Client: My target is a GntR family transcriptional regulator from Solobacterium, possibly just one domain of it. The site is mostly helical, with some strand and loop, and the binder is an antibody Fv.

The target sequence is: MSWEFRSDQAIYPQLVSIIKRRIVTGVYPAGSKLPSVRELAEESGVNPNTMQRALTGLEQEGLVYTQRTAGRFVSEDKSMLDGIKNEEAKSLTEGYYAKLKKLGYSKAEMIDFINMQGEE

The starting design is: VH: QVQLVQSGAEVKKPGASVKVSCKAFGYNSIIYAIHWVRQAPGQGLEWVGWINPGLGRTNYAQKFQGRVTMTRDTSISTAYMELSRLRSDDTAVYYCARFALAEFALDIWGQGTMVTVSS VL: DIQMTQSPSSVSASVGDRVTIACRASESIEDFLNWYQQRPGKAPQLLIYAASSLHSGVPSRFSGSGSGTDFTLTINSLQPEDFATYYCQQMGGEYETFGGGTKLEIK

This is the structural model for those sequences.
Amino acid sequence: MSWEFRSDQAIYPQLVSIIKRRIVTGVYPAGSKLPSVRELAEESGVNPNTMQRALTGLEQEGLVYTQRTAGRFVSEDKSMLDGIKNEEAKSLTEGYYAKLKKLGYSKAEMIDFINMQGEE
Amino acid sequence: QVQLVQSGAEVKKPGASVKVSCKAFGYNSIIYAIHWVRQAPGQGLEWVGWINPGLGRTNYAQKFQGRVTMTRDTSISTAYMELSRLRSDDTAVYYCARFALAEFALDIWGQGTMVTVSS
Amino acid sequence: DIQMTQSPSSVSASVGDRVTIACRASESIEDFLNWYQQRPGKAPQLLIYAASSLHSGVPSRFSGSGSGTDFTLTINSLQPEDFATYYCQQMGGEYETFGGGTKLEIK
């Protein structure tokens, strides 16, 4: 899995966004053990202290938890993970609608644009 | 719109317990941690701890270990902080605050709850 | 615990002045340092996170700088609403701590 960071933005917010997305989409499955801080830092090229902070922040949001001596794990609460995923989908949809409405497109035309998208 | 609303002022005697509530409005509280921070009269801010969503795991400042219990009721979007074996130096305003992951900071604060401990 | 030393404890200034407030950590916290404003009788409000990033809605006359152990908050062209107490907060350690506060008073 690649890690893509914009150089004109702080690393930490991008890092938490990527990990959070992987959790809610199941790239890191619910209940699974996460790679160690060292492994994630090596894989991503991010400073280990920054990675540790990201995992600490995700634990505060309940997306990961620590089991003493066993490591860190993705939350087992699939309904919570689905709720977070759905909140992001709603936000993206609202942005799409608002931007195209300003260009004068109708809802029907917006749906047509979506239908024109190819599966990748 | 987005706000945290706390329970009202409390007056307690030494040795008693107090339970402060913090109700969330205008956002999905199930996905944010709540921090508790207190402020004695004329003094600075002191972190008490946090409770996360989901399993309700907690992290308490060492000073409060064994005296503080943080809980939540997701059905009413409410977090609680209970402080036991109260002393006069626990007299303070107790704030709840929301943790914002992207900022790594406390972005929304409740109005505060005055707890007075006096004999 | 990481200790936060904030200075000065109070400062007297006039509208239009430039004010700088310092915060020092007992060990490196990288940029995990936040600034809060507390007006009299009100809850704290987030001003700056990650040492230098402005929270949404915060006027551009506020700026933060520093990393590691030494941090500053600067208010350019002080306004009447800026007279308040300012707190730094570290979130770099296992436990969070605040600075002692700086009370900014009208001269």
């Amino acid at each position: 899995m690649s890690w893509e960071f914009r150089s004109d933005q702080a690393i930490y917010p991008q890092l938490v966004s990527i990990i959070k997305r992987r959790i809610v989409t199941g790239v890191y499955p619910a209940g699974s053990k996460l790679p160690s801080v060292r492994e994630l830092a090596e894989e991503s090229g991010v400073n280990p202290n920054t990675m540790q902070r990201a995992l600490t922040g995700l634990e505060q949001e309940g997306l990961v938890y620590t089991q003493r001596t066993a490591g860190r794990f993705v939350s087992e609460d699939k309904s919570m993970l689905d709720g977070i995923k759905n909140e992001e989908a709603k936000s993206l949809t609202e942005g799409y609608y608002a931007k195209l409405k300003k260009l004068g497109y109708s809802k029907a035309e917006m749906i047509d644009f979506i239908n024109m998208q190819g599966e990748e | 719109q987005v706000q945290l609303v706390q329970s009202g002022a409390e007056v307690k005697k030494p040795g008693a317990s107090v339970k402060v509530s913090c109700k969330a409005f205008g956002y999905n509280s199930i996905i944010y941690a709540i921090h508790w921070v207190r402020q004695a009269p004329g003094q600075g801010l002191e972190w008490v701890g946090w409770i996360n969503p989901g399993l309700g795991r907690t992290n308490y400042a060492q000073k409060f270990q064994g005296r503080v219990t943080m809980t939540r009721d997701t059905s009413i979007s409410t977090a609680y902080m209970e402080l036991s074996r109260l002393r006069s130096d626990d007299t303070a305003v107790y704030y709840c605050a929301r943790f914002a992951l992207a900022e790594f900071a406390l972005d929304i604060w409740g109005q505060g709850t005055m707890v007075t401990v006096s004999s | 615990d990481i200790q936060m030393t904030q200075s000065p404890s109070s400062v007297s200034a006039s509208v239009g002045d430039r004010v700088t407030i310092a915060c020092r950590a007992s060990e490196s916290i990288e940029d995990f340092l936040n600034w809060y404003q507390q007006r009299p009788g009100k809850a704290p409000q987030l001003l700056i996170y990650a040492a230098s990033s402005l929270h949404s809605g915060v006027p551009s006359r506020f700026s933060g700088s520093g990393s590691g152990t030494d941090f500053t908050l600067t208010i350019n062209s002080l306004q009447p609403e800026d007279f308040a107490t300012y707190y730094c907060q570290q979130m770099g350690g296992e436990y969070e701590t605040f600075g002692g506060g700086t009370k900014l008073e009208i001269k």

Consultant: Every structure and outcome I describe is a computer prediction, with no measurement behind it. Numbering runs sequentially along each chain. I mark binder residues as heavy or light; the others belong to the target.

Client: Will heavy N28->R with heavy N52->Q let the binder engage the target more strongly?

Consultant: No, predicted binding is about as strong, so the starting design remains the current lead. Heavy N28 only grazes target E87, whereas arginine forms a salt bridge with it. Heavy Q52 keeps the hydrogen bond to the E59 backbone but rests against G62 instead of Q60, and heavy I31 loses contact with I84. Gains and losses may cancel, though this mutant cannot separate them.

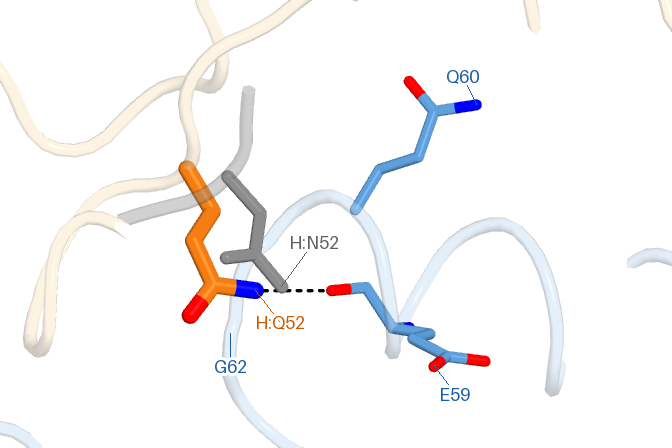
Heavy N52->Q, with the old side chain in gray, the new one in orange, and target E59, Q60 and G62 in blue. Here and below, any dashes link polar atoms that lie close in one sampled model; the text follows the consensus of the predictions, so the two can differ.

Client: Imagine a mutant differing from the current lead only by heavy I30->T. How does its affinity compare?

Consultant: Its predicted affinity is comparable, and the replacement is not kept. The isoleucine has no stable target contact and threonine merely brushes M80, so this CDR-H1 position seems peripheral. Heavy R57 gains a hydrogen bond to the T66 backbone, without evident benefit.

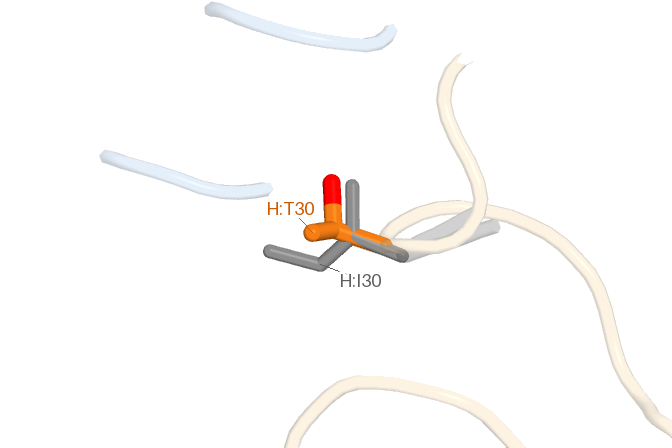
Heavy I30->T, with no target residue near enough to be drawn.

Client: Assuming light E30->R is built, does it beat the current lead?

Consultant: Probably not; it is predicted to fall short. The CDR-L1 glutamate lies against target N49 and hydrogen-bonds to it. Arginine keeps the contact but loses the bond, which suggests that this spot prefers an acceptor to a positively charged donor.

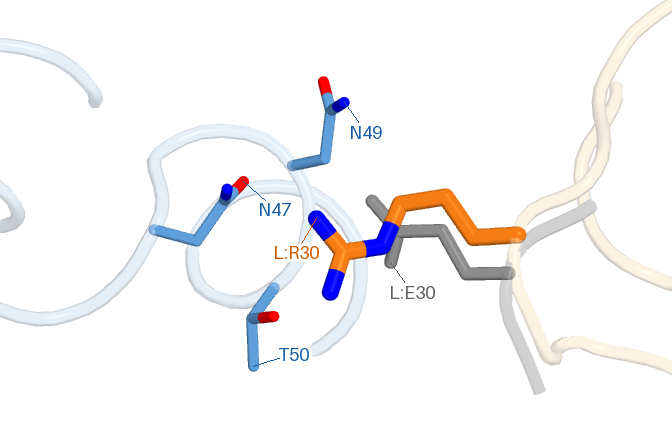
Light E30->R beside target N47, N49 and T50.

Client: Suppose heavy W50->L is introduced. What happens to binding?

Consultant: It is expected to weaken. The broad tryptophan ring in CDR-H2 sits against target Q60, which leucine hardly reaches, and heavy N52 loses its hydrogen bond to the E59 backbone. New contacts appear, including a backbone bond between heavy A33 and Q60, but they apparently cannot make up for the ring.

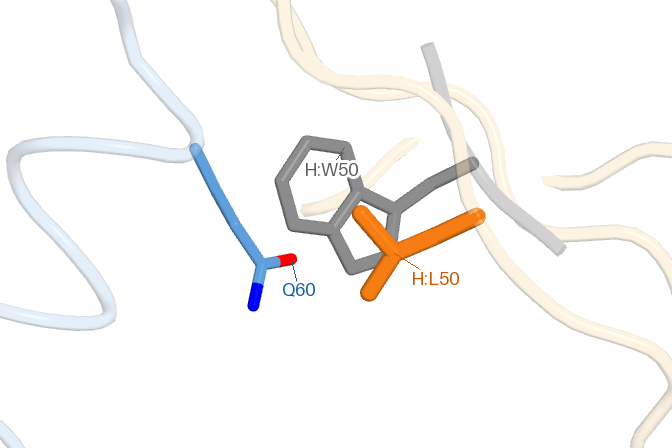
Heavy W50->L beside target Q60.

Client: What happens when the binder carries heavy F99->L?

Consultant: Predicted binding deteriorates. This CDR-H3 phenylalanine covers target G57 and Q60, while leucine reaches only Q60. Glycine has no side chain, so it leaves a patch of helix that a flat ring probably covers better. A new hydrogen bond from the light G93 backbone to R53 does not rescue the mutant.

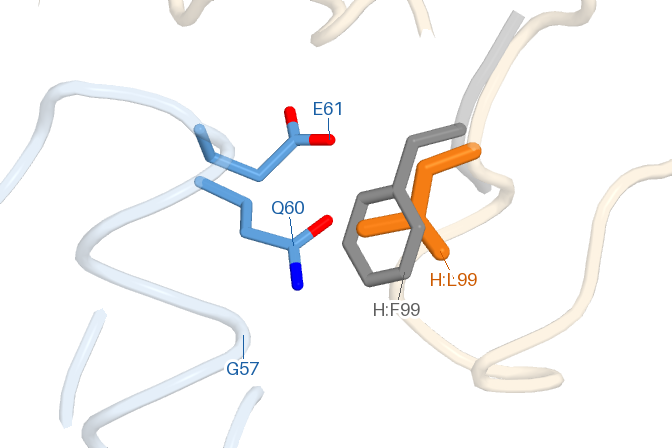
Heavy F99->L with target G57, Q60 and E61.

Client: Does heavy N52->S gain or lose affinity?

Consultant: Neither; computed affinity is conserved, and the current lead stays. Serine still touches target Q60 but lacks asparagine's hydrogen bond to the E59 backbone. That bond therefore seems to contribute little.

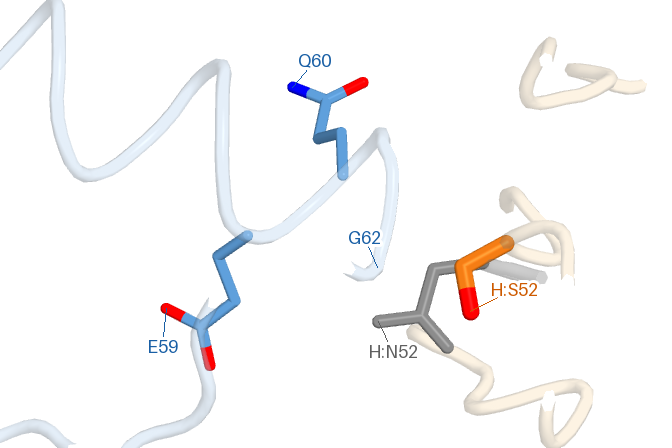
Heavy N52->S with target E59, Q60 and G62.

Client: Will heavy L101->K let the binder engage more strongly?

Consultant: No, it is predicted to engage far less strongly. The CDR-H3 leucine nestles among target V16, G57, L58 and E61, while its backbone hydrogen-bonds to Y12. With lysine, the binder cannot be placed reliably, so there are no new contacts to describe. A plausible cause is the cost of burying a charge in a largely nonpolar pocket, even with E61 nearby.

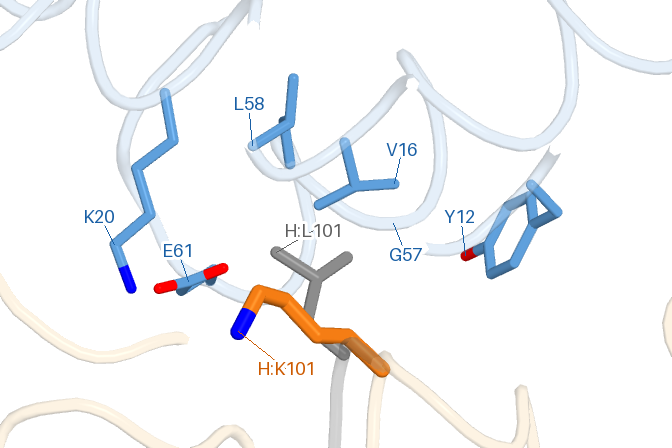
Heavy L101->K with target Y12, V16, K20, G57, L58 and E61.

Client: Imagine only heavy I31->Y changes. How does affinity compare?

Consultant: Predicted affinity is higher, and this mutant becomes the current lead. Isoleucine in CDR-H1 contacts just I84 on the target. Tyrosine spreads across M80, G83, I84 and E87 and hydrogen-bonds to the G83 backbone, so its longer, flatter side chain seems to suit that helical face. Elsewhere, heavy R57 bonds to the T66 backbone, and the light G93 backbone to R53.

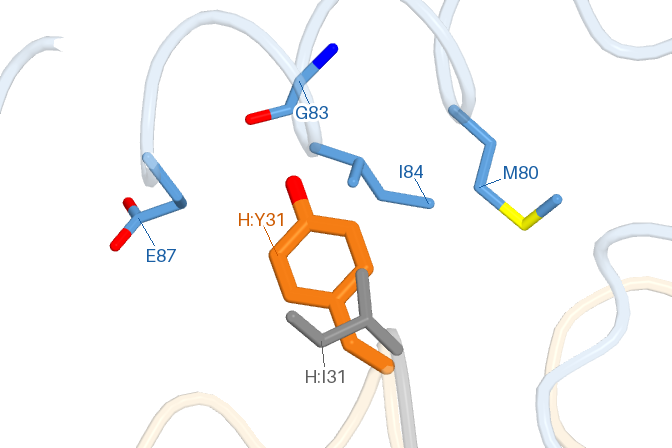
Heavy I31->Y with target M80, G83, I84 and E87.

Client: Assuming light G93->V is added, does it beat the current lead?

Consultant: Most likely yes, by the prediction, so it is carried forward with heavy Y31. The glycine's backbone bond to target R53 gives way to valine resting against Q52, and light F32 gains contact with T50. The added surface may explain the gain, and a branched residue may also steady CDR-L3.

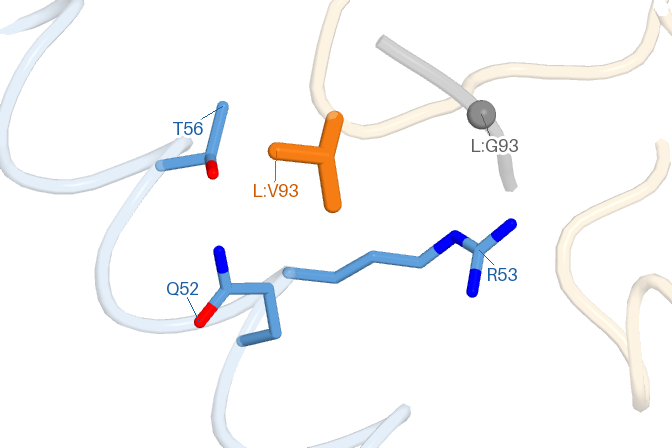
Light G93->V with target Q52, R53 and T56, the old binder laid onto the new pose.

Client: Suppose heavy Y32->H and heavy N52->Q are introduced together. What happens to binding?

Consultant: It is expected to improve, and both replacements join the current lead. Heavy position 32 trades a faint contact with target E61 for one with Q60. Heavy Q52 lies along Q60, E61 and G62, bonding to the backbone of E61 instead of E59. Heavy A33 gains a backbone-to-backbone bond with Q60, heavy Y31 moves its hydrogen bond from G83 to M80, and heavy P53 leaves E61. The loops seem to settle differently, but neither replacement can take the credit alone, especially as the earlier pair containing heavy Q52 comes out level.

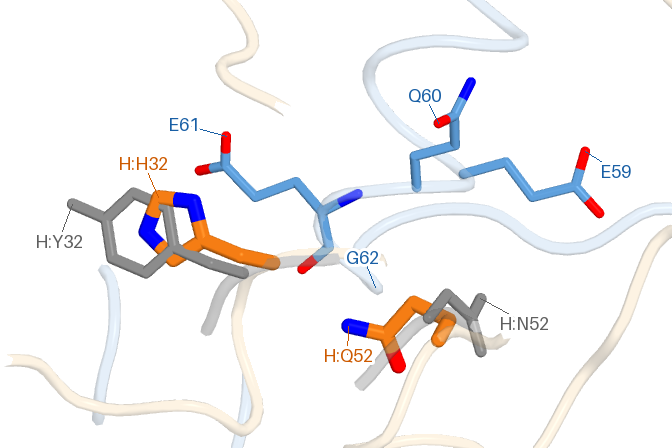
Heavy N52->Q and heavy Y32->H with target E59, Q60, E61 and G62.

Client: What happens when the binder carries light G92->A?

Consultant: Modelled binding deteriorates. Glycine skims target R53 and T56, while alanine makes no lasting contact. The light M91 backbone loses its bond to R53, and T50 loses both its bond with light E30 and its contact with light F32. Light D31 gains a salt bridge to R53, apparently too little in return. Glycine may permit a loop shape that positions those neighbors.

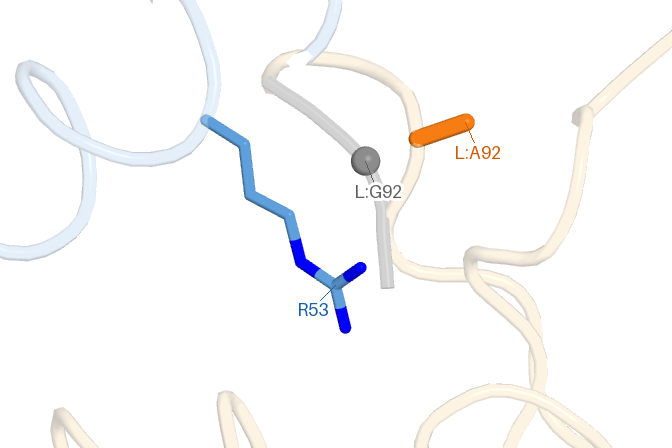
Light G92->A beside target R53.

Client: Does heavy F104->N gain or lose affinity against the current lead?

Consultant: Neither; predicted affinity is conserved, and phenylalanine stays. Its ring in CDR-H3 touches target Y12, R53, T56 and G57, whereas asparagine retains only Y12. The contacts do not explain why this costs so little.

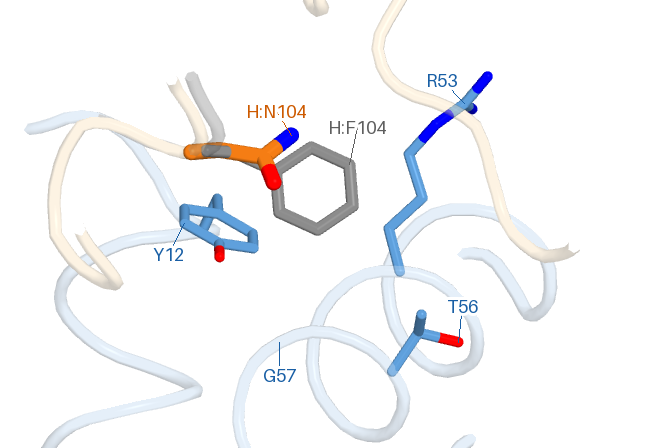
Heavy F104->N with target Y12, R53, T56 and G57.

Client: Will heavy L101->I let the binder engage more strongly?

Consultant: No, about as strongly in the prediction, so leucine stays. Isoleucine preserves the backbone bond to target Y12 and the contacts with V16, G57, L58 and E61, although heavy F104 slips off G57. The pocket appears to accept either aliphatic shape at this size.

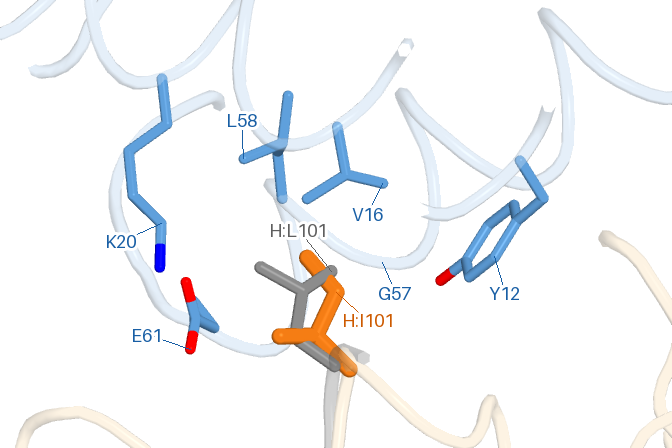
Heavy L101->I with target Y12, V16, K20, G57, L58 and E61.

Client: Imagine a mutant with heavy H35->Q and heavy L101->W. How does its affinity compare?

Consultant: Computed affinity is lower than the current lead's. Heavy Q35 preserves histidine's hydrogen bond to target Q60. Heavy W101 keeps Y12, V16 and E61 and reaches P13, but gives up G57 and L58. Heavy F104 also loses G57, and heavy R57 its bond to T66. Tryptophan may be too bulky for the pocket, though the glutamine could share the blame.

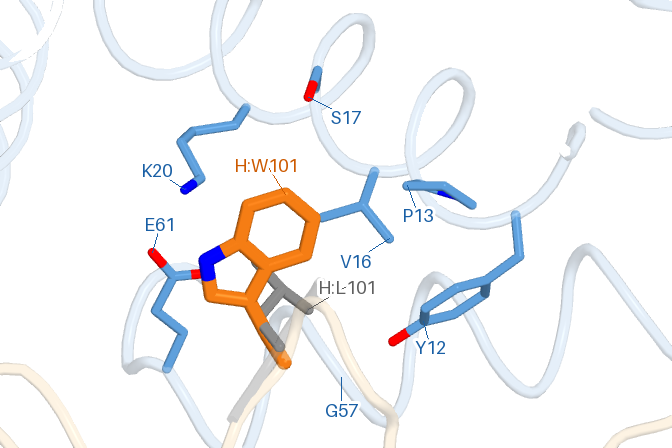
Heavy L101->W with target Y12, P13, V16, S17, K20, G57 and E61.

Client: Assuming heavy Y31->W with heavy R57->T is built, does it beat the current lead?

Consultant: Probably not; they are predicted to be even, so neither replacement is kept. Tryptophan covers target M80, G83 and I84 as tyrosine does, adding E87 but lacking the bond to the M80 backbone. Threonine scarcely reaches Y65 and loses arginine's bond to the T66 backbone. Both replacements may be neutral, or they may offset each other.

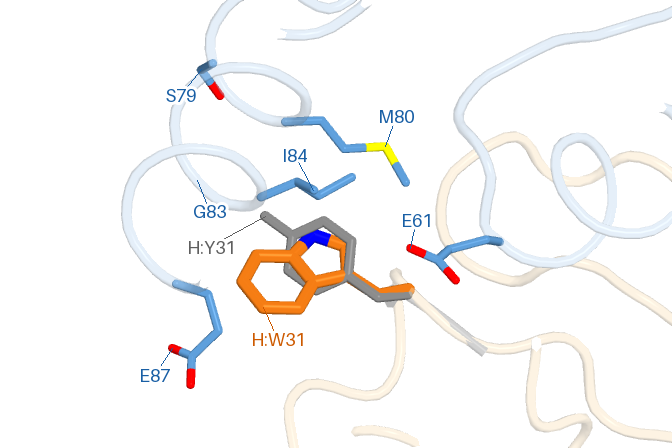
Heavy Y31->W with target E61, S79, M80, G83, I84 and E87.

Client: Suppose heavy R57->Q is introduced alone. What happens to binding?

Consultant: Little change is predicted, and arginine stays. Glutamine still leans on target Y65 in the strand but drops the T66 backbone bond. Neither that bond nor the positive charge seems important here.

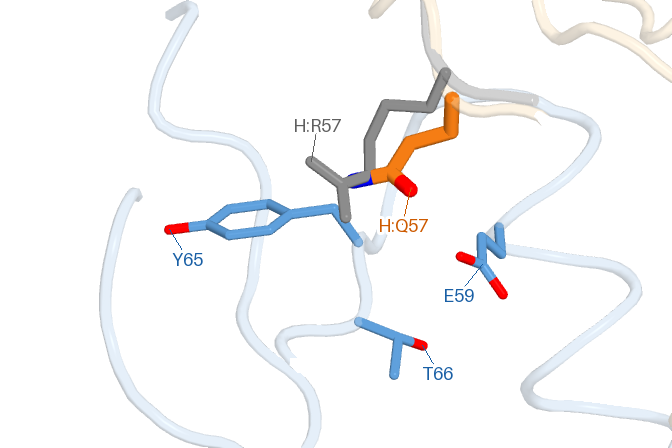
Heavy R57->Q with target E59, Y65 and T66.

Client: Which design ranks best overall?

Consultant: The one carrying heavy I31->Y, heavy Y32->H, heavy N52->Q and light G93->V. Its predicted binding is far better than the starting design's, and its interface is modelled with confidence.

Its sequence is: VH: QVQLVQSGAEVKKPGASVKVSCKAFGYNSIYHAIHWVRQAPGQGLEWVGWIQPGLGRTNYAQKFQGRVTMTRDTSISTAYMELSRLRSDDTAVYYCARFALAEFALDIWGQGTMVTVSS VL: DIQMTQSPSSVSASVGDRVTIACRASESIEDFLNWYQQRPGKAPQLLIYAASSLHSGVPSRFSGSGSGTDFTLTINSLQPEDFATYYCQQMGVEYETFGGGTKLEIK

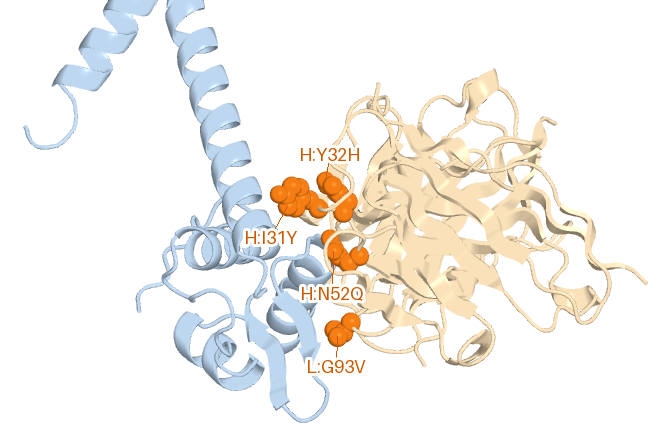
The whole final complex, with the target in pale blue, the binder in pale orange, and side chains that differ from the start as orange spheres.

Client: So what does this target want from a binder?

Consultant: The predictions favor a medium-sized aliphatic residue, leucine or isoleucine, at heavy 101 against target V16 and L58. Around target Q60, they favor aromatic rings at heavy 50 and 99, with heavy H35 supplying a hydrogen bond and heavy H32 and Q52 supported as a pair. Along the target helix from M80 to I84, they favor tyrosine at heavy 31, with tryptophan a possible alternative. On the light chain, they prefer glutamate at 30 for hydrogen bonding, glycine at 92, and valine at 93 against target Q52.

They argue most strongly against lysine at heavy 101, and more tentatively against tryptophan there. They also disfavor leucine at heavy 50 or 99, arginine at light 30 and alanine at light 92. Heavy 30, 57 and 104 tolerate the replacements tried, even where contacts disappear, so a contact in the structure does not always add to predicted affinity.